Designing a minibinder against PadR

The target was the negative transcription regulator PadR from Lactococcus.

Target sequence: MLKGKDIILSLLHKEPLTGYEIMERIQNRLGYFVEGSTGMIYPALKKLEKEGFITSEEIIQHDKPNKKCYTICENGRKAVQDYIESPISQDKFISDFLLRAYLETNPIKELVTHEIDQITKRLAKLIEDNEAVIADMAAGQLFAYEFGKNMYQTQLNFLHRYLETEIRRSNP

Starting binder sequence: SRKLSRAELEQLFKESANNVLKAYLKWQDTGNIDYLYIAFSYVLLMRKVSKELGDEEKEEDAEDLYDFVYDAIKENQ

Modelled complex:
């Protein structure tokens, strides 16, 4: 099972980061396939440091509280290796949209219209969050990004086609 | 007054955790300790909600945030 510890350590395995930078990466660059609140980021970092997986250095700021830059330790690198060698866990898929459609609890046109709006927003956010970094993506990052874009676009294509068919039936 | 459903309590817990983070980041940006006290207020709400849910993982998360925010207040008062 994918754990928040594994995500944090894997990010730090590539480079030192501040708590804000870790939160930003999780929310904005991983958000289309990693669901998770970042509300626990700072307690998690404190725990990882206490347990010896990471260290921190203070960054002194004028007129603002100091912030910490975190670096992975040897124990943290070993934990990342254990994660890499672990079995790939099964994804969880839960869709209130599909359940309502299946159970016929709501009019299908309303469900589809709502879902088009939601997925359109997710696709726009995915593009905006990654636009400035595309040129610097590693191959795996680009693969995940393109997979996510294709997934959303495929869903939109299906939903739009379905809605157009239903509209034509209602208004011959 | 109406009691909150389990679903409403879970949503309130999630929103409160997001508000702790928002307030903490505002403190980091401004240096105004009032934002740490706001963050602490949301942590106290998280503790209440997690106990009402009987959710041990959420209770543990609330205690971890309690300790984190409390320590931040002590270090900067």
């Amino acid at each position: 099972m994918l754990k928040g510890k594994d995500i944090i350590l894997s990010l730090l395995h590539k480079e030192p980061l501040t708590g804000y930078e870790i939160m930003e990466r999780i929310q904005n660059r991983l958000g289309y396939f990693v669901e998770g609140s970042t509300g626990m980021i700072y307690p998690a970092l404190k725990k990882l440091e206490k347990e010896g997986f990471i260290t921190s250095e203070e960054i002194i700021q004028h007129d603002k509280p100091n912030k910490k830059c975190y670096t992975i330790c040897e124990n943290g690198r070993k934990a990342v290796q254990d994660y890499i060698e672990s079995p790939i866990s099964q994804d969880k898929f839960i869709s209130d949209f599909l359940l309502r459609a299946y159970l016929e609890t709501n009019p299908i046109k309303e469900l589809v219209t709502h879902e088009i709006d939601q997925i359109t927003k997710r696709l726009a956010k995915l593009i905006e969050d990654n636009e400035a970094v595309i040129a610097d993506m590693a191959a795996g990052q680009l693969f995940a990004y393109e997979f996510g874009k294709n997934m959303y676009q495929t869903q939109l294509n299906f939903l739009h086609r379905y809605l157009e068919t239903e509209i034509r039936r209602s208004n011959p | 007054s109406r009691k909150l459903s389990r679903a409403e309590l879970e949503q309130l817990f999630k929103e409160s955790a997001n508000n702790v983070l928002k307030a903490y980041l505002k403190w980091q940006d401004t240096g105004n300790i009032d934002y740490l006290y706001i963050a602490f207020s949301y942590v106290l709400l998280m503790r209440k909600v997690s106990k009402e849910l009987g959710d041990e993982e959420k209770e543990e998360d609330a205690e971890d945030l309690y300790d984190f925010v409390y320590d931040a207040i002590k270090e900067n008062q």

Nothing here was measured: all structures and outcomes were computed predictions.

The first trial made the edit V49A in helix 2 of the binder. The starting design, which served as the first baseline, could not be placed reliably on the target, so V49 had no assignable contacts. The bottom line on V49A was that predicted binding stayed about the same. The placement remained uncertain with the smaller side chain, leaving no contacts to interpret, and the edit was dropped.

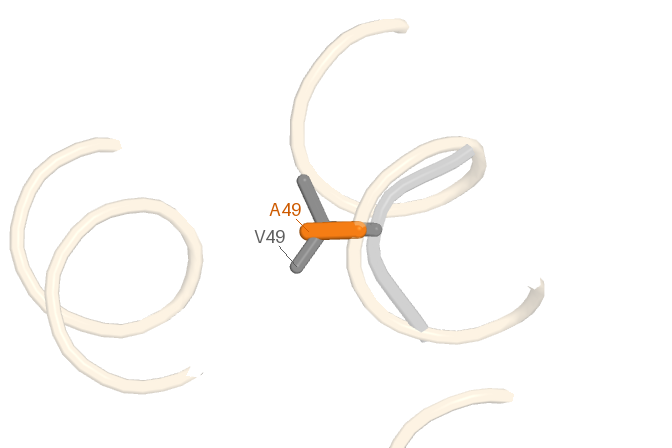
Close-up of V49A, with the old side chain gray and the new one orange; target residues, blue in the close-ups, were too distant to be drawn here. Throughout, dashed lines are the polar contacts of just the one model drawn; the text goes by what most predictions agree on, which may be fewer bonds.

The next trial made L25Q in helix 1, replacing a hydrophobic binder residue, whose partners were likewise unknown, with a polar amide. This edit was predicted to hurt binding to the target. The variant had no dependable binding mode either, so contacts could not explain the result, although a loss of nonpolar surface was one possible cause. The baseline kept L25.

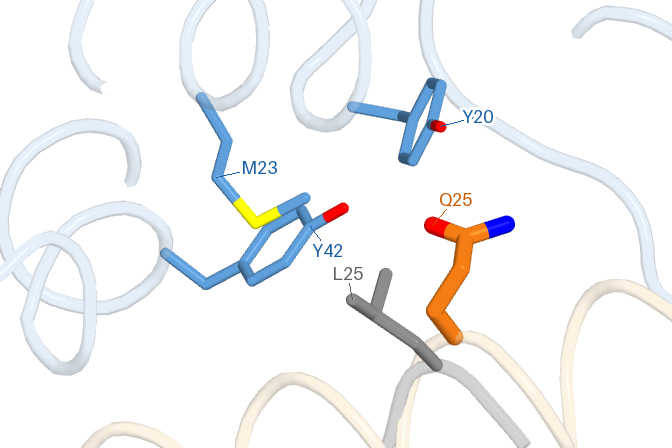
The binder edit L25Q, shown with target residues Y20, M23 and Y42.

Also in helix 1, A17M exchanged a methyl group, again with no assignable contacts, for a long, flexible, nonpolar side chain. As a result of A17M, predicted affinity increased greatly. The binder now took up a defined position, with its M17 resting against G39 and M40 in a target loop. Glycine leaves the backbone around it accessible, and the longer side chain probably reached a surface there that alanine could not. This design became the baseline.

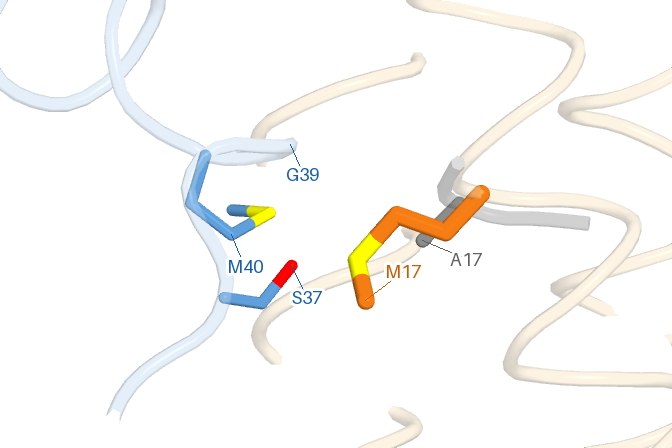
The binder edit A17M, shown with target residues S37, G39 and M40.

The following trial combined two edits, S41G/D71E. In the binder, S41 of helix 2 had no consistent contact with the target, while D71 of helix 3 formed a salt bridge with target K46. The computed effect of the pair on binding was favorable. Binder G41 made no lasting contact either, and E71 bridged to the same lysine. Glutamate reaches farther than aspartate, and glycine can alter how helices pack, but the contacts did not explain the gain, and this trial could not assign it to either edit. Both were carried into the new baseline.

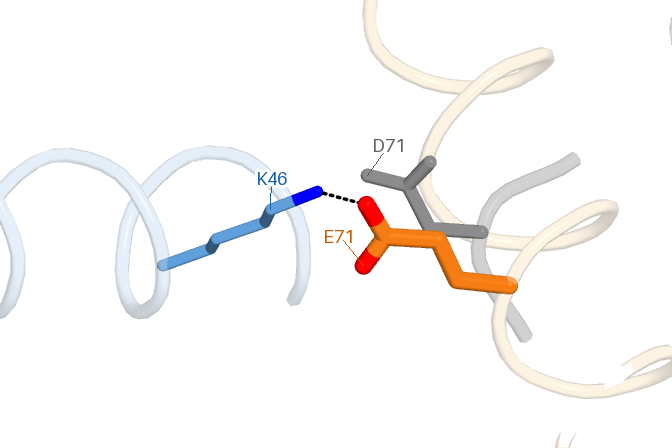
The binder edit D71E, shown with target residue K46.

K22Q removed a positive charge from helix 1, at a binder position with no regular partner on the target. When introduced into the baseline, it had essentially no effect on predicted binding. The glutamine found no partner either, which suggested that the interface depended little on this side chain. The edit was not kept.

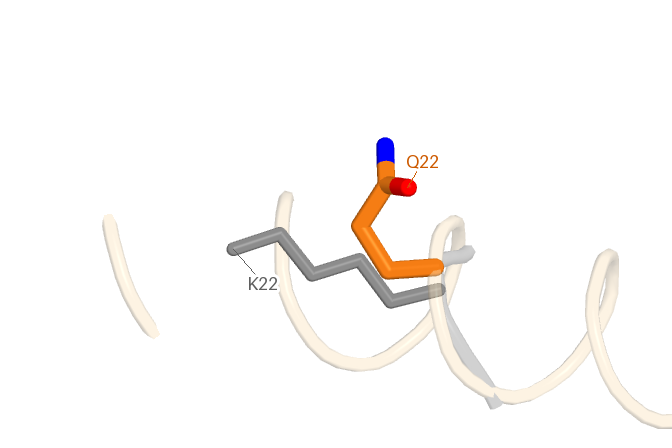
The binder edit K22Q, with no target residue near enough to be drawn.

F68H changed a phenylalanine in binder helix 3 that lay against Y42 and P43 in a target helix. The verdict on F68H was much poorer predicted binding. With histidine, the binder could no longer be positioned with confidence. Tyrosine and proline rings offer good surfaces for a nonpolar aromatic partner, and the smaller, more polar imidazole was probably an inadequate substitute. F68 stayed in the baseline.

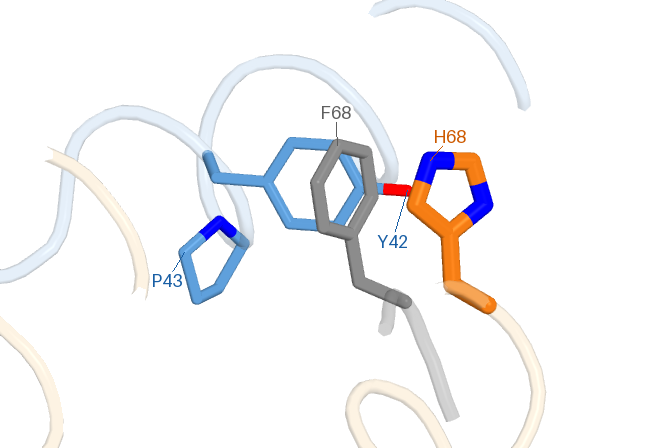
The binder edit F68H, shown with target residues Y42 and P43.

One turn away on the same binder helix, L65W replaced a leucine that touched target M40 and P43. This edit helped binding in the prediction. The tryptophan preserved those contacts, extended to target Y42 and formed a hydrogen bond to the backbone of target G39. Elsewhere, binder D64 gained a salt bridge with target K47, and binder F68 came against target K46. An indole offers both a broad nonpolar face and an NH donor, a combination that likely suited this patch and may have seated helix 3 more closely. L65W joined the baseline.

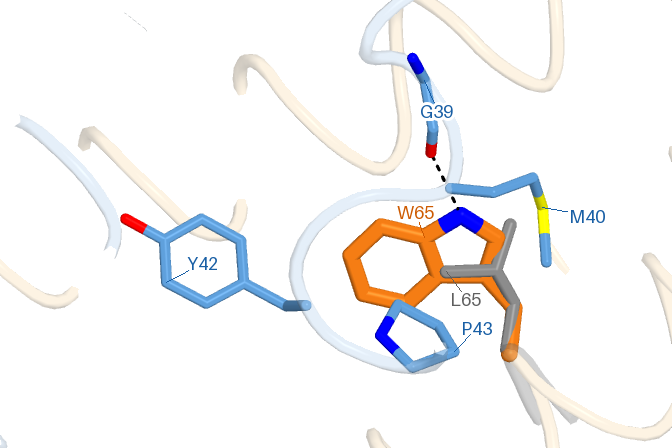
The binder edit L65W, shown with target residues G39, M40, Y42 and P43.

The paired edits Y24F/L25Y altered neighbors in helix 1. Binder Y24 leaned on target Y42, and binder L25 on target M23 and Y42. With these edits, modelled affinity decreased. F24 still met target Y42, while Y25 touched target Y20, M23 and Y42 and made a hydrogen bond with the last of these. Binder L21, however, lost its contact with target M23. The bulkier residue at 25 may have disturbed the packing nearby, or the hydroxyl removed at 24 may have mattered; the trial could not separate the two. Added contacts were thus no guarantee of a better design, and neither edit was kept.

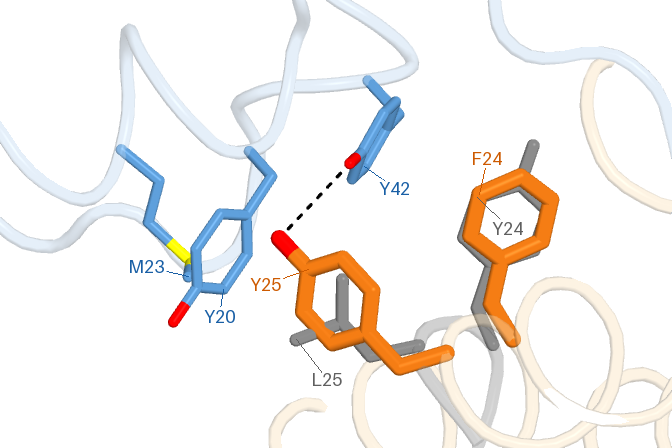
The binder edits Y24F/L25Y, shown with target residues Y20, M23 and Y42.

M17L returned to the binder methionine that rested on target G39 and M40. Its computed effect on binding was roughly neutral. Leucine remained against G39 but no longer touched M40. Taken with the earlier change from alanine, this suggested that the position needed a nonpolar side chain large enough to reach the target loop, and that methionine itself was not essential. The baseline retained M17.

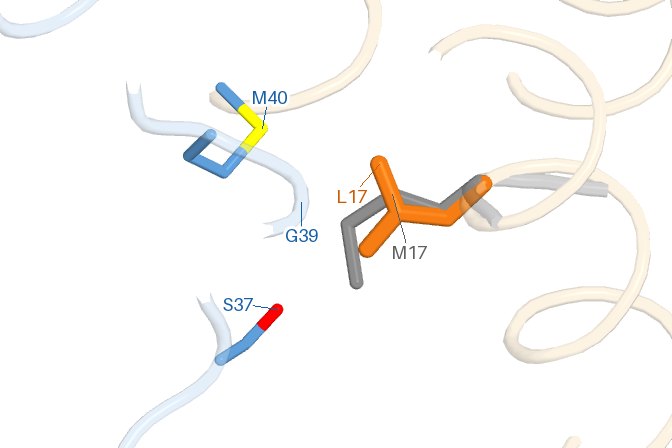
The binder edit M17L, shown with target residues S37, G39 and M40.

L21F enlarged a leucine of binder helix 1 that sat against target M23 and Y42. Once introduced, it impaired predicted binding. The phenylalanine kept both partners and also reached target G39, but binder L25 lost touch with target M23. The rigid ring probably crowded a surface that the two leucines had shared, echoing the loss seen at L21 with Y24F/L25Y. The edit was discarded.

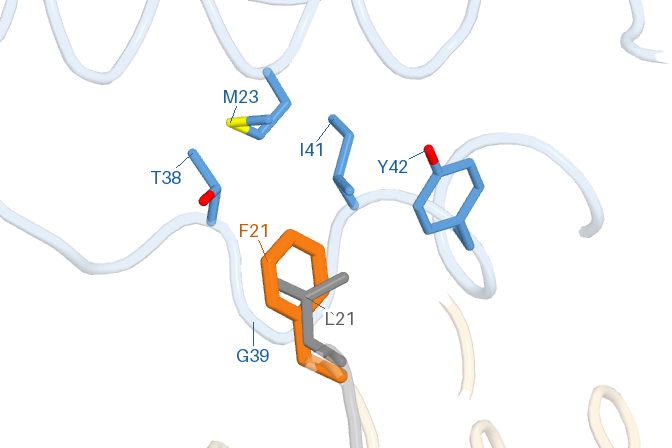
The binder edit L21F, shown with target residues M23, T38, G39, I41 and Y42.

Near the end of binder helix 1, Q28M replaced a glutamine that only grazed the target loop residues Q61, K64 and P65. The bottom line was that modelled binding was largely unaffected. Methionine settled against target P65, a reasonable nonpolar pairing, but this contact at the edge of the interface apparently added little. The baseline kept Q28.

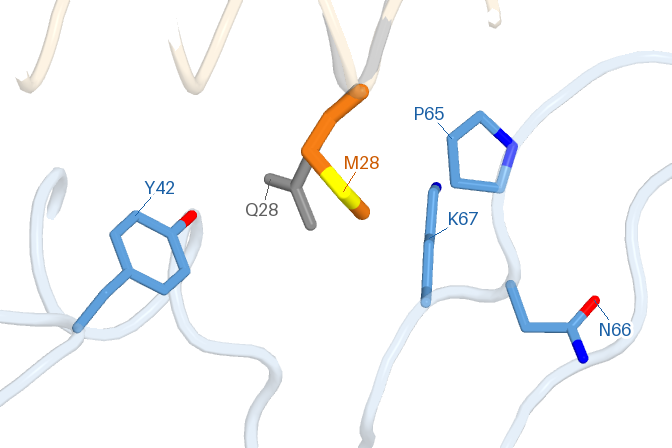
The binder edit Q28M, shown with target residues Y42, P65, N66 and K67.

E71D shortened the binder glutamate that formed a salt bridge with target K46, restoring the starting residue while leaving binder G41 in place. This edit did not appreciably change predicted binding. Aspartate made the same salt bridge, so either acidic side chain seemed to serve. The result hinted that S41G had supplied the earlier gain from S41G/D71E, although the binder had since acquired W65, which made the comparison indirect. E71 remained in the baseline.

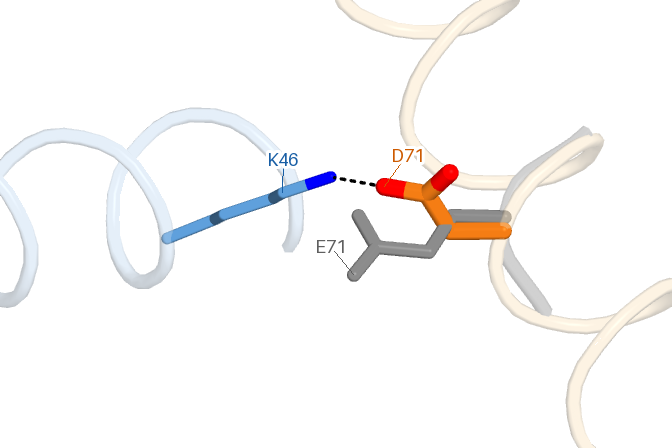
The binder edit E71D, shown with target residue K46.

Q28Y put an aromatic ring in place of the binder glutamine that lightly brushed target Q61, K64 and P65. As a result, predicted affinity fell. The tyrosine lay against target K67 instead. Since flexible methionine had been tolerated here, the likely difficulty was fitting a wide, rigid ring beside the target loop. The edit was not carried forward.

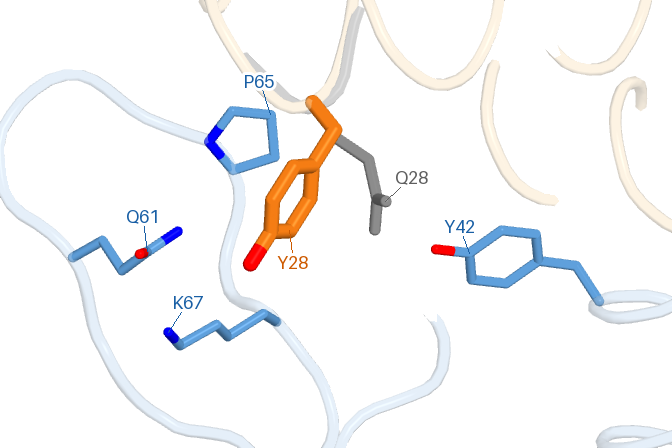
The binder edit Q28Y, shown with target residues Y42, Q61, P65 and K67.

W65R replaced the binder tryptophan that covered target M40, Y42 and P43 and donated a hydrogen bond to the backbone of target G39. The computed effect on binding was strongly unfavorable. No reliable arrangement of the complex emerged. Arginine can also donate hydrogen bonds, but it probably placed a charge on a surface better matched by nonpolar leucine and better still by tryptophan. Repulsion from target K46 and K47 may have added to the cost. The baseline kept W65.

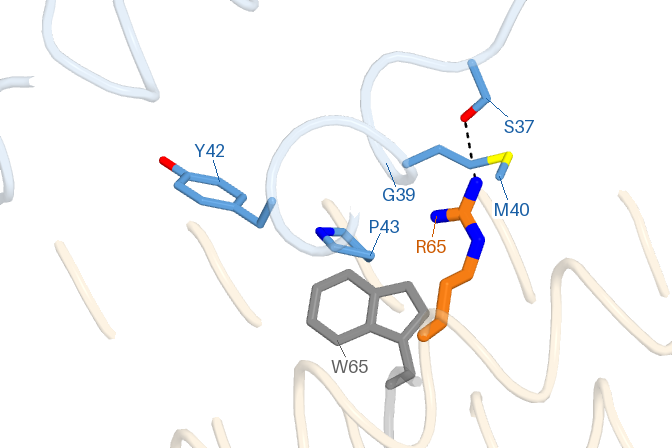
The binder edit W65R, shown with target residues S37, G39, M40, Y42 and P43.

L21D substituted a short, acidic side chain for the binder leucine in contact with target M23 and Y42. When introduced into the baseline, it severely impaired predicted binding. Aspartate made only glancing contact with those residues. It likely gave up the hydrophobic packing of leucine while bringing a charge that was costly to shield from water. Together with L21F, this suggested that both size and polarity mattered here, and L21 was retained.

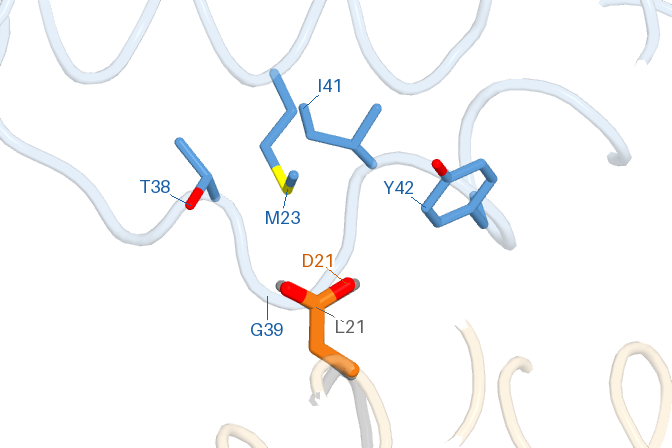
The binder edit L21D, shown with target residues M23, T38, G39, I41 and Y42.

The best design overall carried A17M/S41G/L65W/D71E. It was predicted to bind far better than the starting design, and its interface was modelled with confidence.

Final binder sequence: SRKLSRAELEQLFKESMNNVLKAYLKWQDTGNIDYLYIAFGYVLLMRKVSKELGDEEKEEDAEDWYDFVYEAIKENQ

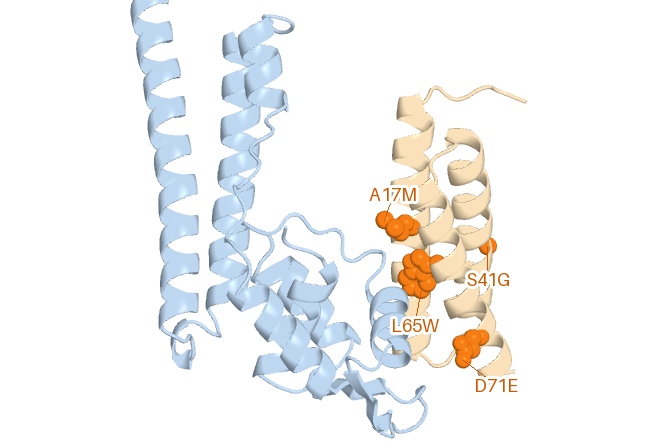
The whole final complex, with the target pale blue, the binder pale orange and the side chains that differ from the start shown as orange spheres.

Taken together, the predictions favored a binder that used helices 1 and 3 to cover target M23, G39, M40, Y42 and P43 with nonpolar side chains. On binder helix 1, that meant methionine or leucine at 17 and leucines at 21 and 25, with Y24 also meeting target Y42. On helix 3, it meant phenylalanine at 68 and tryptophan at 65, the latter joining broad packing to a backbone hydrogen bond.

Around this center, acidic binder residues paired with target lysines: D29 with K64, D64 with K47, and either glutamate or aspartate at 71 with K46. Binder W27 lay against target P65, and binder D61 against target M40. Binder positions 27, 29, 61 and 64 were never edited, so their importance remained untested, and any benefit from glycine at 41 was presumably indirect.

The predictions disfavored the polar or charged replacements tried at binder positions 21, 25, 65 and 68, as well as aromatic rings at 21 and 28 and the combination Y24F/L25Y. They favored added bulk at 17 and 65, where it reached the target loop around G39 and M40.